Client: A cysteine sits on a strand in the binding site of my target, a putative Sm-like small nuclear ribonucleoprotein from Microsporidia.

The target sequence is: MELPALEVLKRSRNKCVRIVTLNNKTYRGVLENFDMHVNTHLKDSYLQMDEKGEEIYIGEVLINGGTIACFDIV

My starting minibinder, 85 residues long, is: SIGLEDLTPDELAEIAGTVDAYKRVFEHLIKTAKPGSEIVRFFRIREKFEKVELPLGLDLYNELKRKMPGHPVYLHIFYEDDLNQ

How do they meet?

Consultant: The binder's first strand pairs with the strand bearing that cysteine, target Cys70, through backbone hydrogen bonds to Ala69, Phe71 and Ile73. Its first helix covers target Val20 and Leu22, and its second strand meets the target's N-terminal helix. Every structure and binding effect here is computed, not measured.

Client: Does the A33G, S37T variant bind more or less avidly than the start?

Consultant: Far less avidly, by prediction. Binder Thr37 keeps serine's hydrogen bond to target Asp72 and adds contact with Ile73, while position 33 still only grazes the target. However, binder Lys34 leaves target Val74, and binder Ile39 leaves Asp72. A flexible glycine or branched threonine may unsettle this loop.

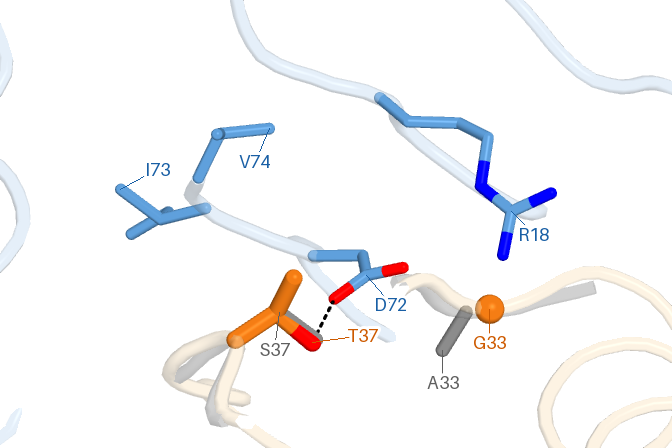
S37T and A33G near target Asp72 and Ile73, with old side chains gray, new ones orange and target residues blue. Here and below, any dashes link polar atoms that lie close in one sampled model; the description keeps to bonds found in a majority of the models.

Client: What's the likely effect of K34R with Y74R?

Consultant: Likely a large loss in binding. Binder Arg34 touches target Val74 as lysine did. Binder Tyr74, though, covered Pro4, Ala5 and Val8 on the target helix, and arginine retains only Ala5. Binder Glu38 also loses its salt bridge to target Arg11. A charged side chain probably suits that nonpolar patch poorly.

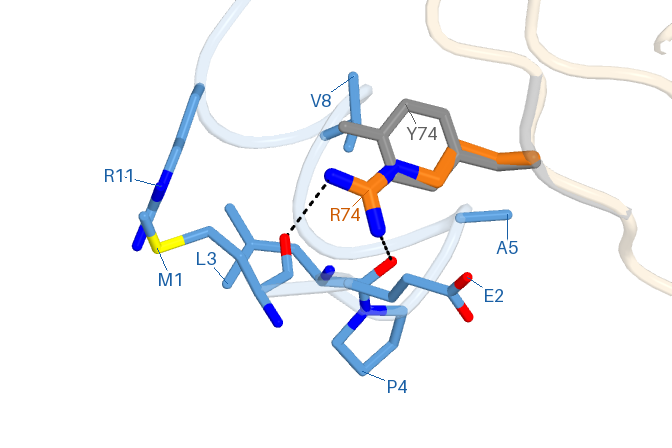
Y74R beside target Pro4, Ala5, Val8 and Arg11.

Client: Label the H28E, A33K variant as gain, loss or neutral.

Consultant: A large predicted loss. Binder His28 rested on target Val20 and hydrogen-bonded to Thr26. Glutamate does neither and puts negative charge beside target Glu51, suggesting repulsion. Binder Lys33 finds no lasting partner, and neighboring Thr32 and Lys34 lose their hold on target Arg18 and Val74.

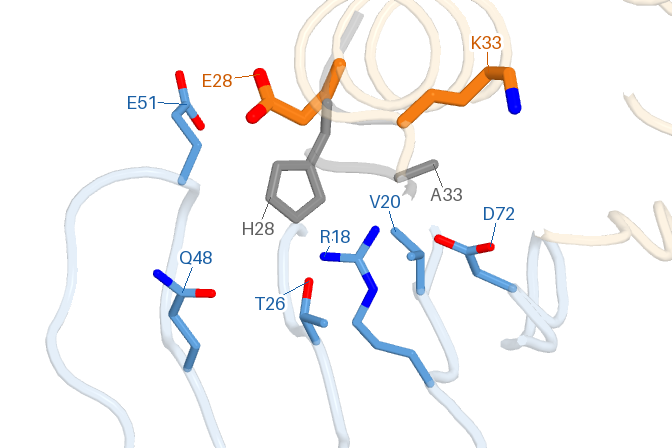
H28E and A33K with target Arg18, Val20, Thr26 and Glu51.

Client: Does combining H28Y, R41A and H76Q weaken the interaction?

Consultant: No, the modelled interaction tightens, and this becomes the working design. Binder Tyr28 trades histidine's hydrogen bond to target Thr26 for bonds to Arg18 and Gln48, its ring lying against Val20, Thr26 and Glu51. Binder position 41 remains marginal, and Gln76 loosens histidine's contact with target Leu3 and Leu6. Tyrosine makes the most visible addition, but any of the three could contribute.

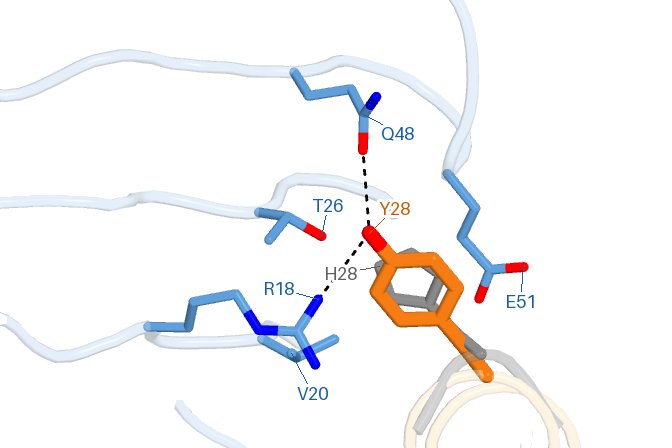
H28Y among target Arg18, Val20, Thr26, Gln48 and Glu51.

Client: How does the V25P, E38V, L75F variant compare with that working design in affinity?

Consultant: Its predicted affinity matches closely, so the working design stays. Binder Pro25 preserves valine's contacts with target Val20 and Ala69, and binder Phe26 now reaches Ala69 and Cys70. The binder's new Val38 gives up the salt bridge to target Arg11 but keeps its backbone bond to Ile73. Binder position 75 stays peripheral.

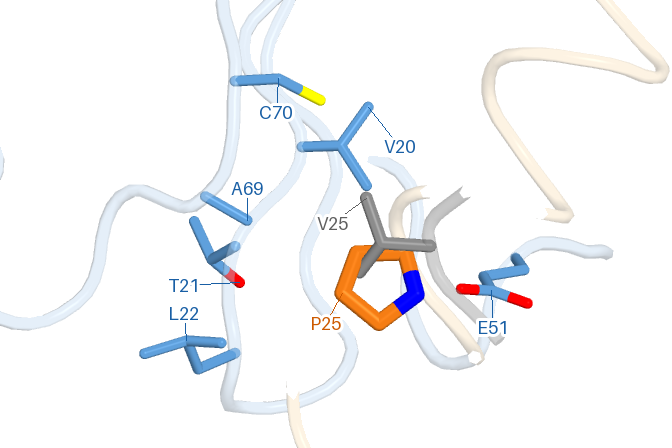
V25P near target Val20, Ala69 and Cys70.

Client: Is binding more or less avid with Y22H and Y28H?

Consultant: About equally avid, in the model. Binder His22 keeps target Leu22 but loses Ala69. Binder His28 recovers its bond to target Thr26 in place of those to Arg18 and Gln48. That cautions against crediting the earlier gain to tyrosine alone.

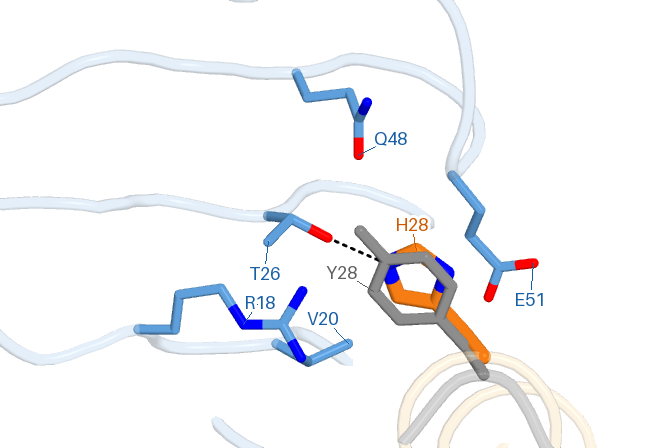
Y28H with target Arg18, Thr26 and Gln48.

Client: What should I expect from E27R, Y28H and R44S?

Consultant: Likely no real change in binding. Binder position 27 has no stable target contact either way, and His28 again bonds to target Thr26. Binder Ser44 abandons arginine's hydrogen bonds to the backbone of target Gly65 and Ile68. Those may be dispensable, or offset by a new backbone bond from binder Leu83 to target His37.

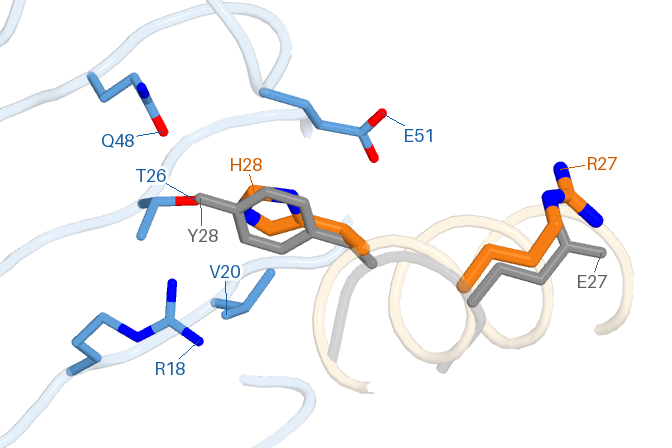
Y28H and E27R near target Val20, Thr26 and Glu51.

Client: Is Y28D with A33Y a gain, a loss or neutral?

Consultant: A computed loss. Binder Asp28 forfeits the ring's packing and hydrogen bonds and, like glutamate earlier, brings a like charge near target Glu51. Binder Arg24 also slips off Glu51, while Tyr33 hardly reaches the target. Acid at 28 looks unsuitable, although both acidic variants also altered position 33.

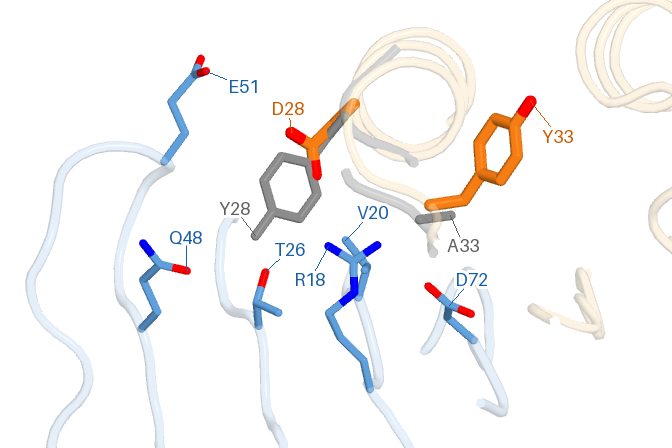
Y28D and A33Y with target Arg18, Glu51 and Asp72.

Client: Do S37F, A41W and L75T together weaken binding?

Consultant: Yes, they are predicted to weaken it. Binder Phe37 lies against target Asp72, Ile73 and Val74 but cannot make serine's hydrogen bond to Asp72. Binder Trp41 adds contact with target Cys70, Thr75 stays marginal, and Phe42 loses target Ile68. The added bulk may not suit this strand's fit.

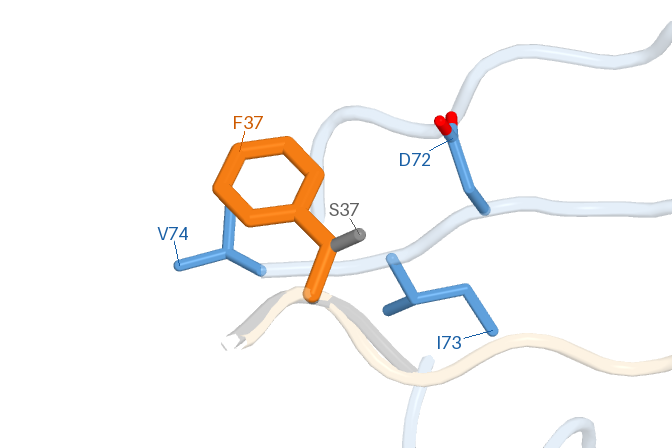
S37F beside target Asp72, Ile73 and Val74.

Client: Where does the Y28S, L29Q variant stand in affinity?

Consultant: It is expected to fall short of the working design. Binder Ser28 merely brushes target Glu51, leaving the ring's other partners behind. Binder Gln29 keeps leucine's contact with target Cys70 and adds hydrogen bonds to Arg18 and Asp72. I infer that these do not repay the lost nonpolar cover.

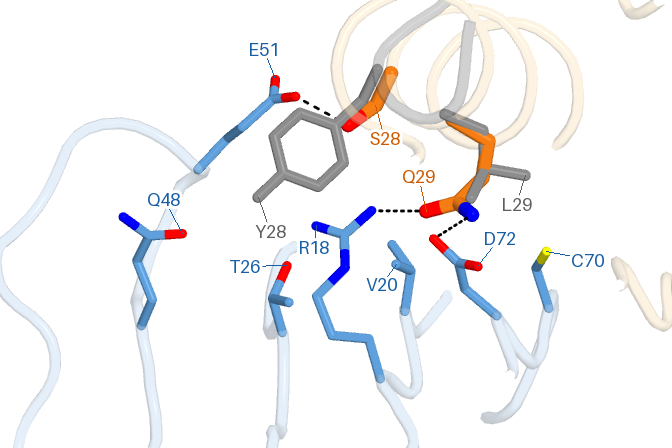
L29Q and Y28S with target Arg18, Val20, Glu51, Cys70 and Asp72.

Client: Does the S37Y, F42Y variant bind more or less avidly?

Consultant: Less avidly, the predictions say. Binder Tyr37 replaces the hydrogen bond to target Asp72 with packing. Binder Tyr42 keeps its backbone bond to target Ala69 and its contacts with Val38, Ile68 and Phe71, but loses Leu6 and Leu9. A hydroxyl may be unwelcome in that greasy pocket, though either substitution could be responsible.

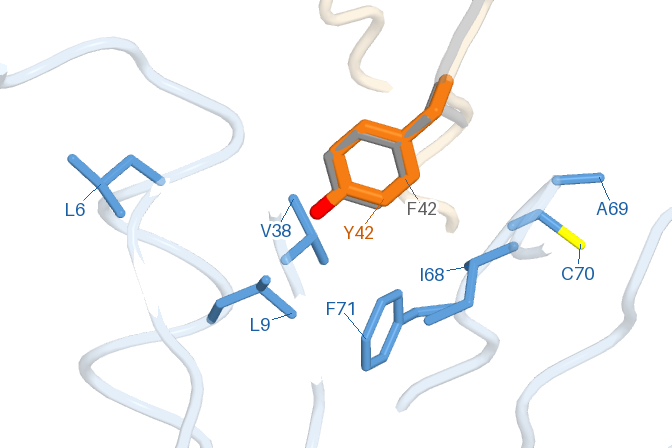
F42Y among target Leu6, Leu9, Val38, Ile68 and Phe71.

Client: What's the likely effect of L29V and L83I?

Consultant: Likely little change in binding. The shorter binder Val29 shifts from target Cys70 and Asp72 to Val20, and binder Ile83 lets go of target His37. Position 29 seems able to settle on either neighboring surface.

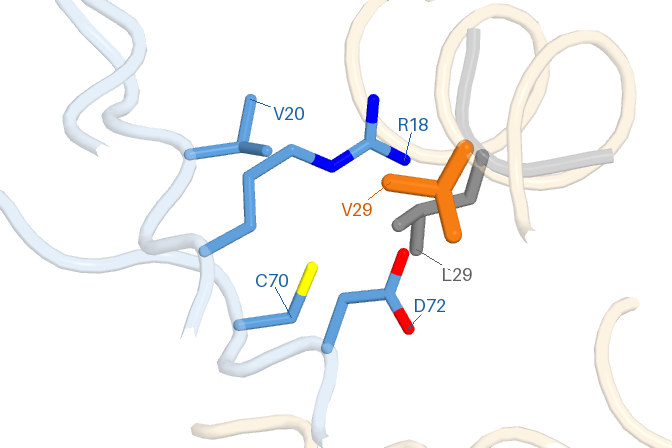
L29V near target Val20, Cys70 and Asp72.

Client: How would you label Y28F with E38N?

Consultant: Neutral for predicted binding. Binder Phe28 still covers target Val20, Thr26 and Glu51, without tyrosine's hydrogen bonds. Binder Asn38 keeps the backbone bond to target Ile73, without the Arg11 salt bridge. The ring and the strand pairing appear to matter more than those polar links.

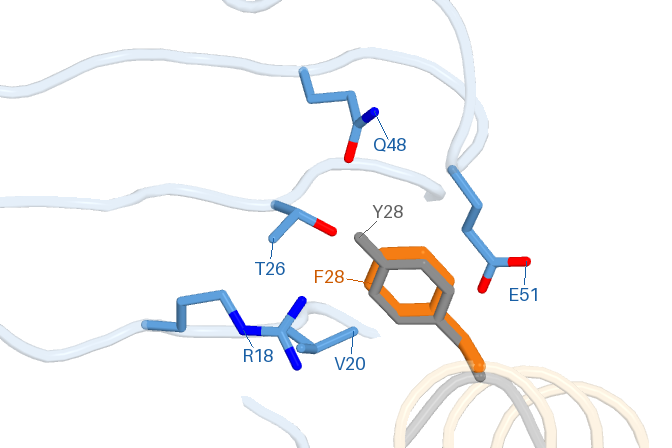
Y28F with target Arg18, Val20, Thr26, Gln48 and Glu51.

Client: Does the R44T, F78I, E80V combination weaken the interaction?

Consultant: No, the computed interaction is essentially unaffected. Binder Thr44 drops arginine's bonds to the target backbone, Ile78 retreats from target Val38, and position 80 stays clear of the target. Binder Ala21 gains contact with target Leu22. Once more, Arg44 looks replaceable.

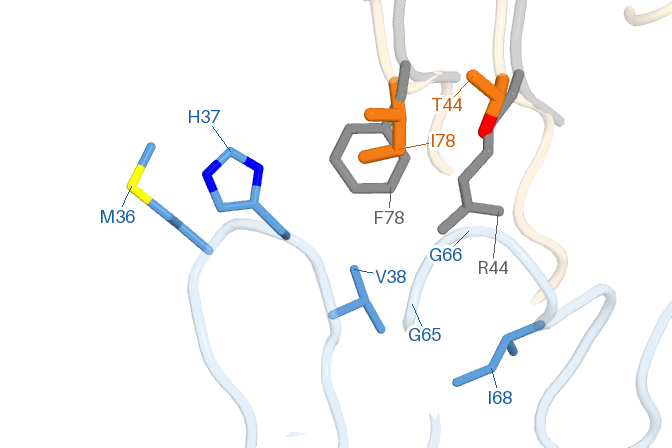
R44T and F78I near target Val38, Gly65, Gly66 and Ile68.

Client: How do S37M, E38Y and V40L together compare with the working design?

Consultant: They fall short in predicted affinity. Binder Met37 loses the hydrogen bond to target Asp72. Binder Tyr38 exchanges the Arg11 salt bridge for packing on target Val8, Ile73 and Val74. Binder Leu40 retains valine's contacts and adds packing on target Phe71 and Ile73. Both backbone bonds survive, so crowding or the loss of serine may be the cost.

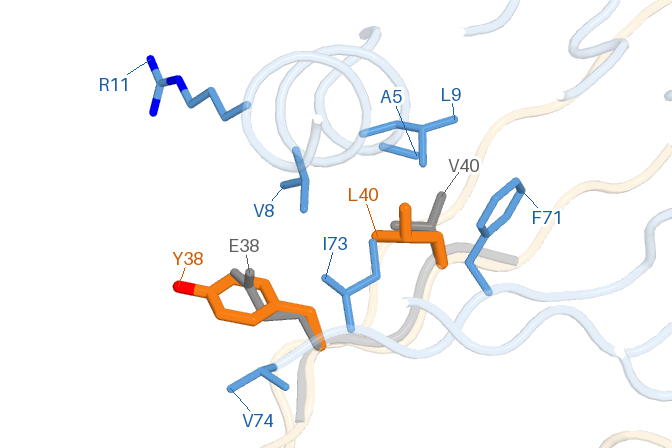
V40L and E38Y with target Val8, Arg11, Phe71 and Ile73.

Client: Is binding more or less avid with L75G and F78I?

Consultant: More avid, as modelled, and both substitutions join the working design. Binder Gly75 only skims target Met1, Glu2 and Ala5, and Ile78 loosens its contact with target Val38. Elsewhere, binder Val25 and Ile39 gain target Cys70, and Ala21 gains Leu22, while Val40 loses Leu9 and Phe42 loses Ile68. Removing leucine may make room for the target's N-terminus, but the local contacts leave the gain unexplained, and L75G never appears alone.

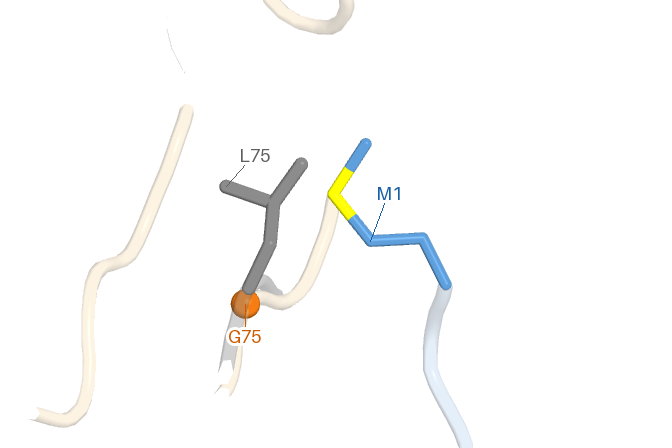
L75G beside target Met1.

Client: Which design is best overall?

Consultant: That last variant, carrying H28Y, R41A, L75G, H76Q and F78I. Its predicted binding is far better than the start's, and its interface is modelled with confidence. Target Met1 now rests against binder Phe43, Leu58, Tyr61 and Ile77.

The final sequence is: SIGLEDLTPDELAEIAGTVDAYKRVFEYLIKTAKPGSEIVAFFRIREKFEKVELPLGLDLYNELKRKMPGHPVYGQIIYEDDLNQ

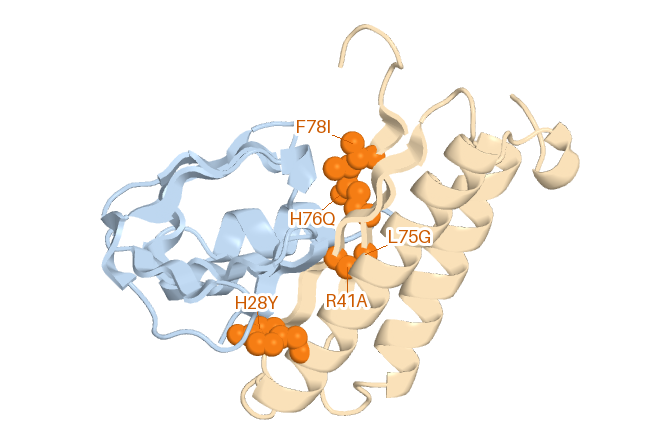
The final complex, with the target pale blue, the binder pale orange and side chains differing from the start as orange spheres.

Client: So what does this target want from a binder?

Consultant: The predictions favor backbone pairing from binder positions 38, 40 and 42 to target Ile73, Phe71 and Ala69, with nonpolar side chains facing the target helix: Val40, Phe42 and Tyr74. They favor a ring at binder 28 over target Val20, whether tyrosine, phenylalanine or histidine, flanked by nonpolar residues at 25 and 29. They also favor keeping binder Ala33 and Ser37, the latter bonded to target Asp72, since every variant changing either fares worse. The binder's Glu38 salt bridge and Arg44 hydrogen bonds seem optional.

Avoid acid at binder 28 near target Glu51, a tiny residue there, arginine at 74, a hydroxyl on the ring at 42 and bulk at 37. Each comes from combined substitutions, so these cautions remain inferences.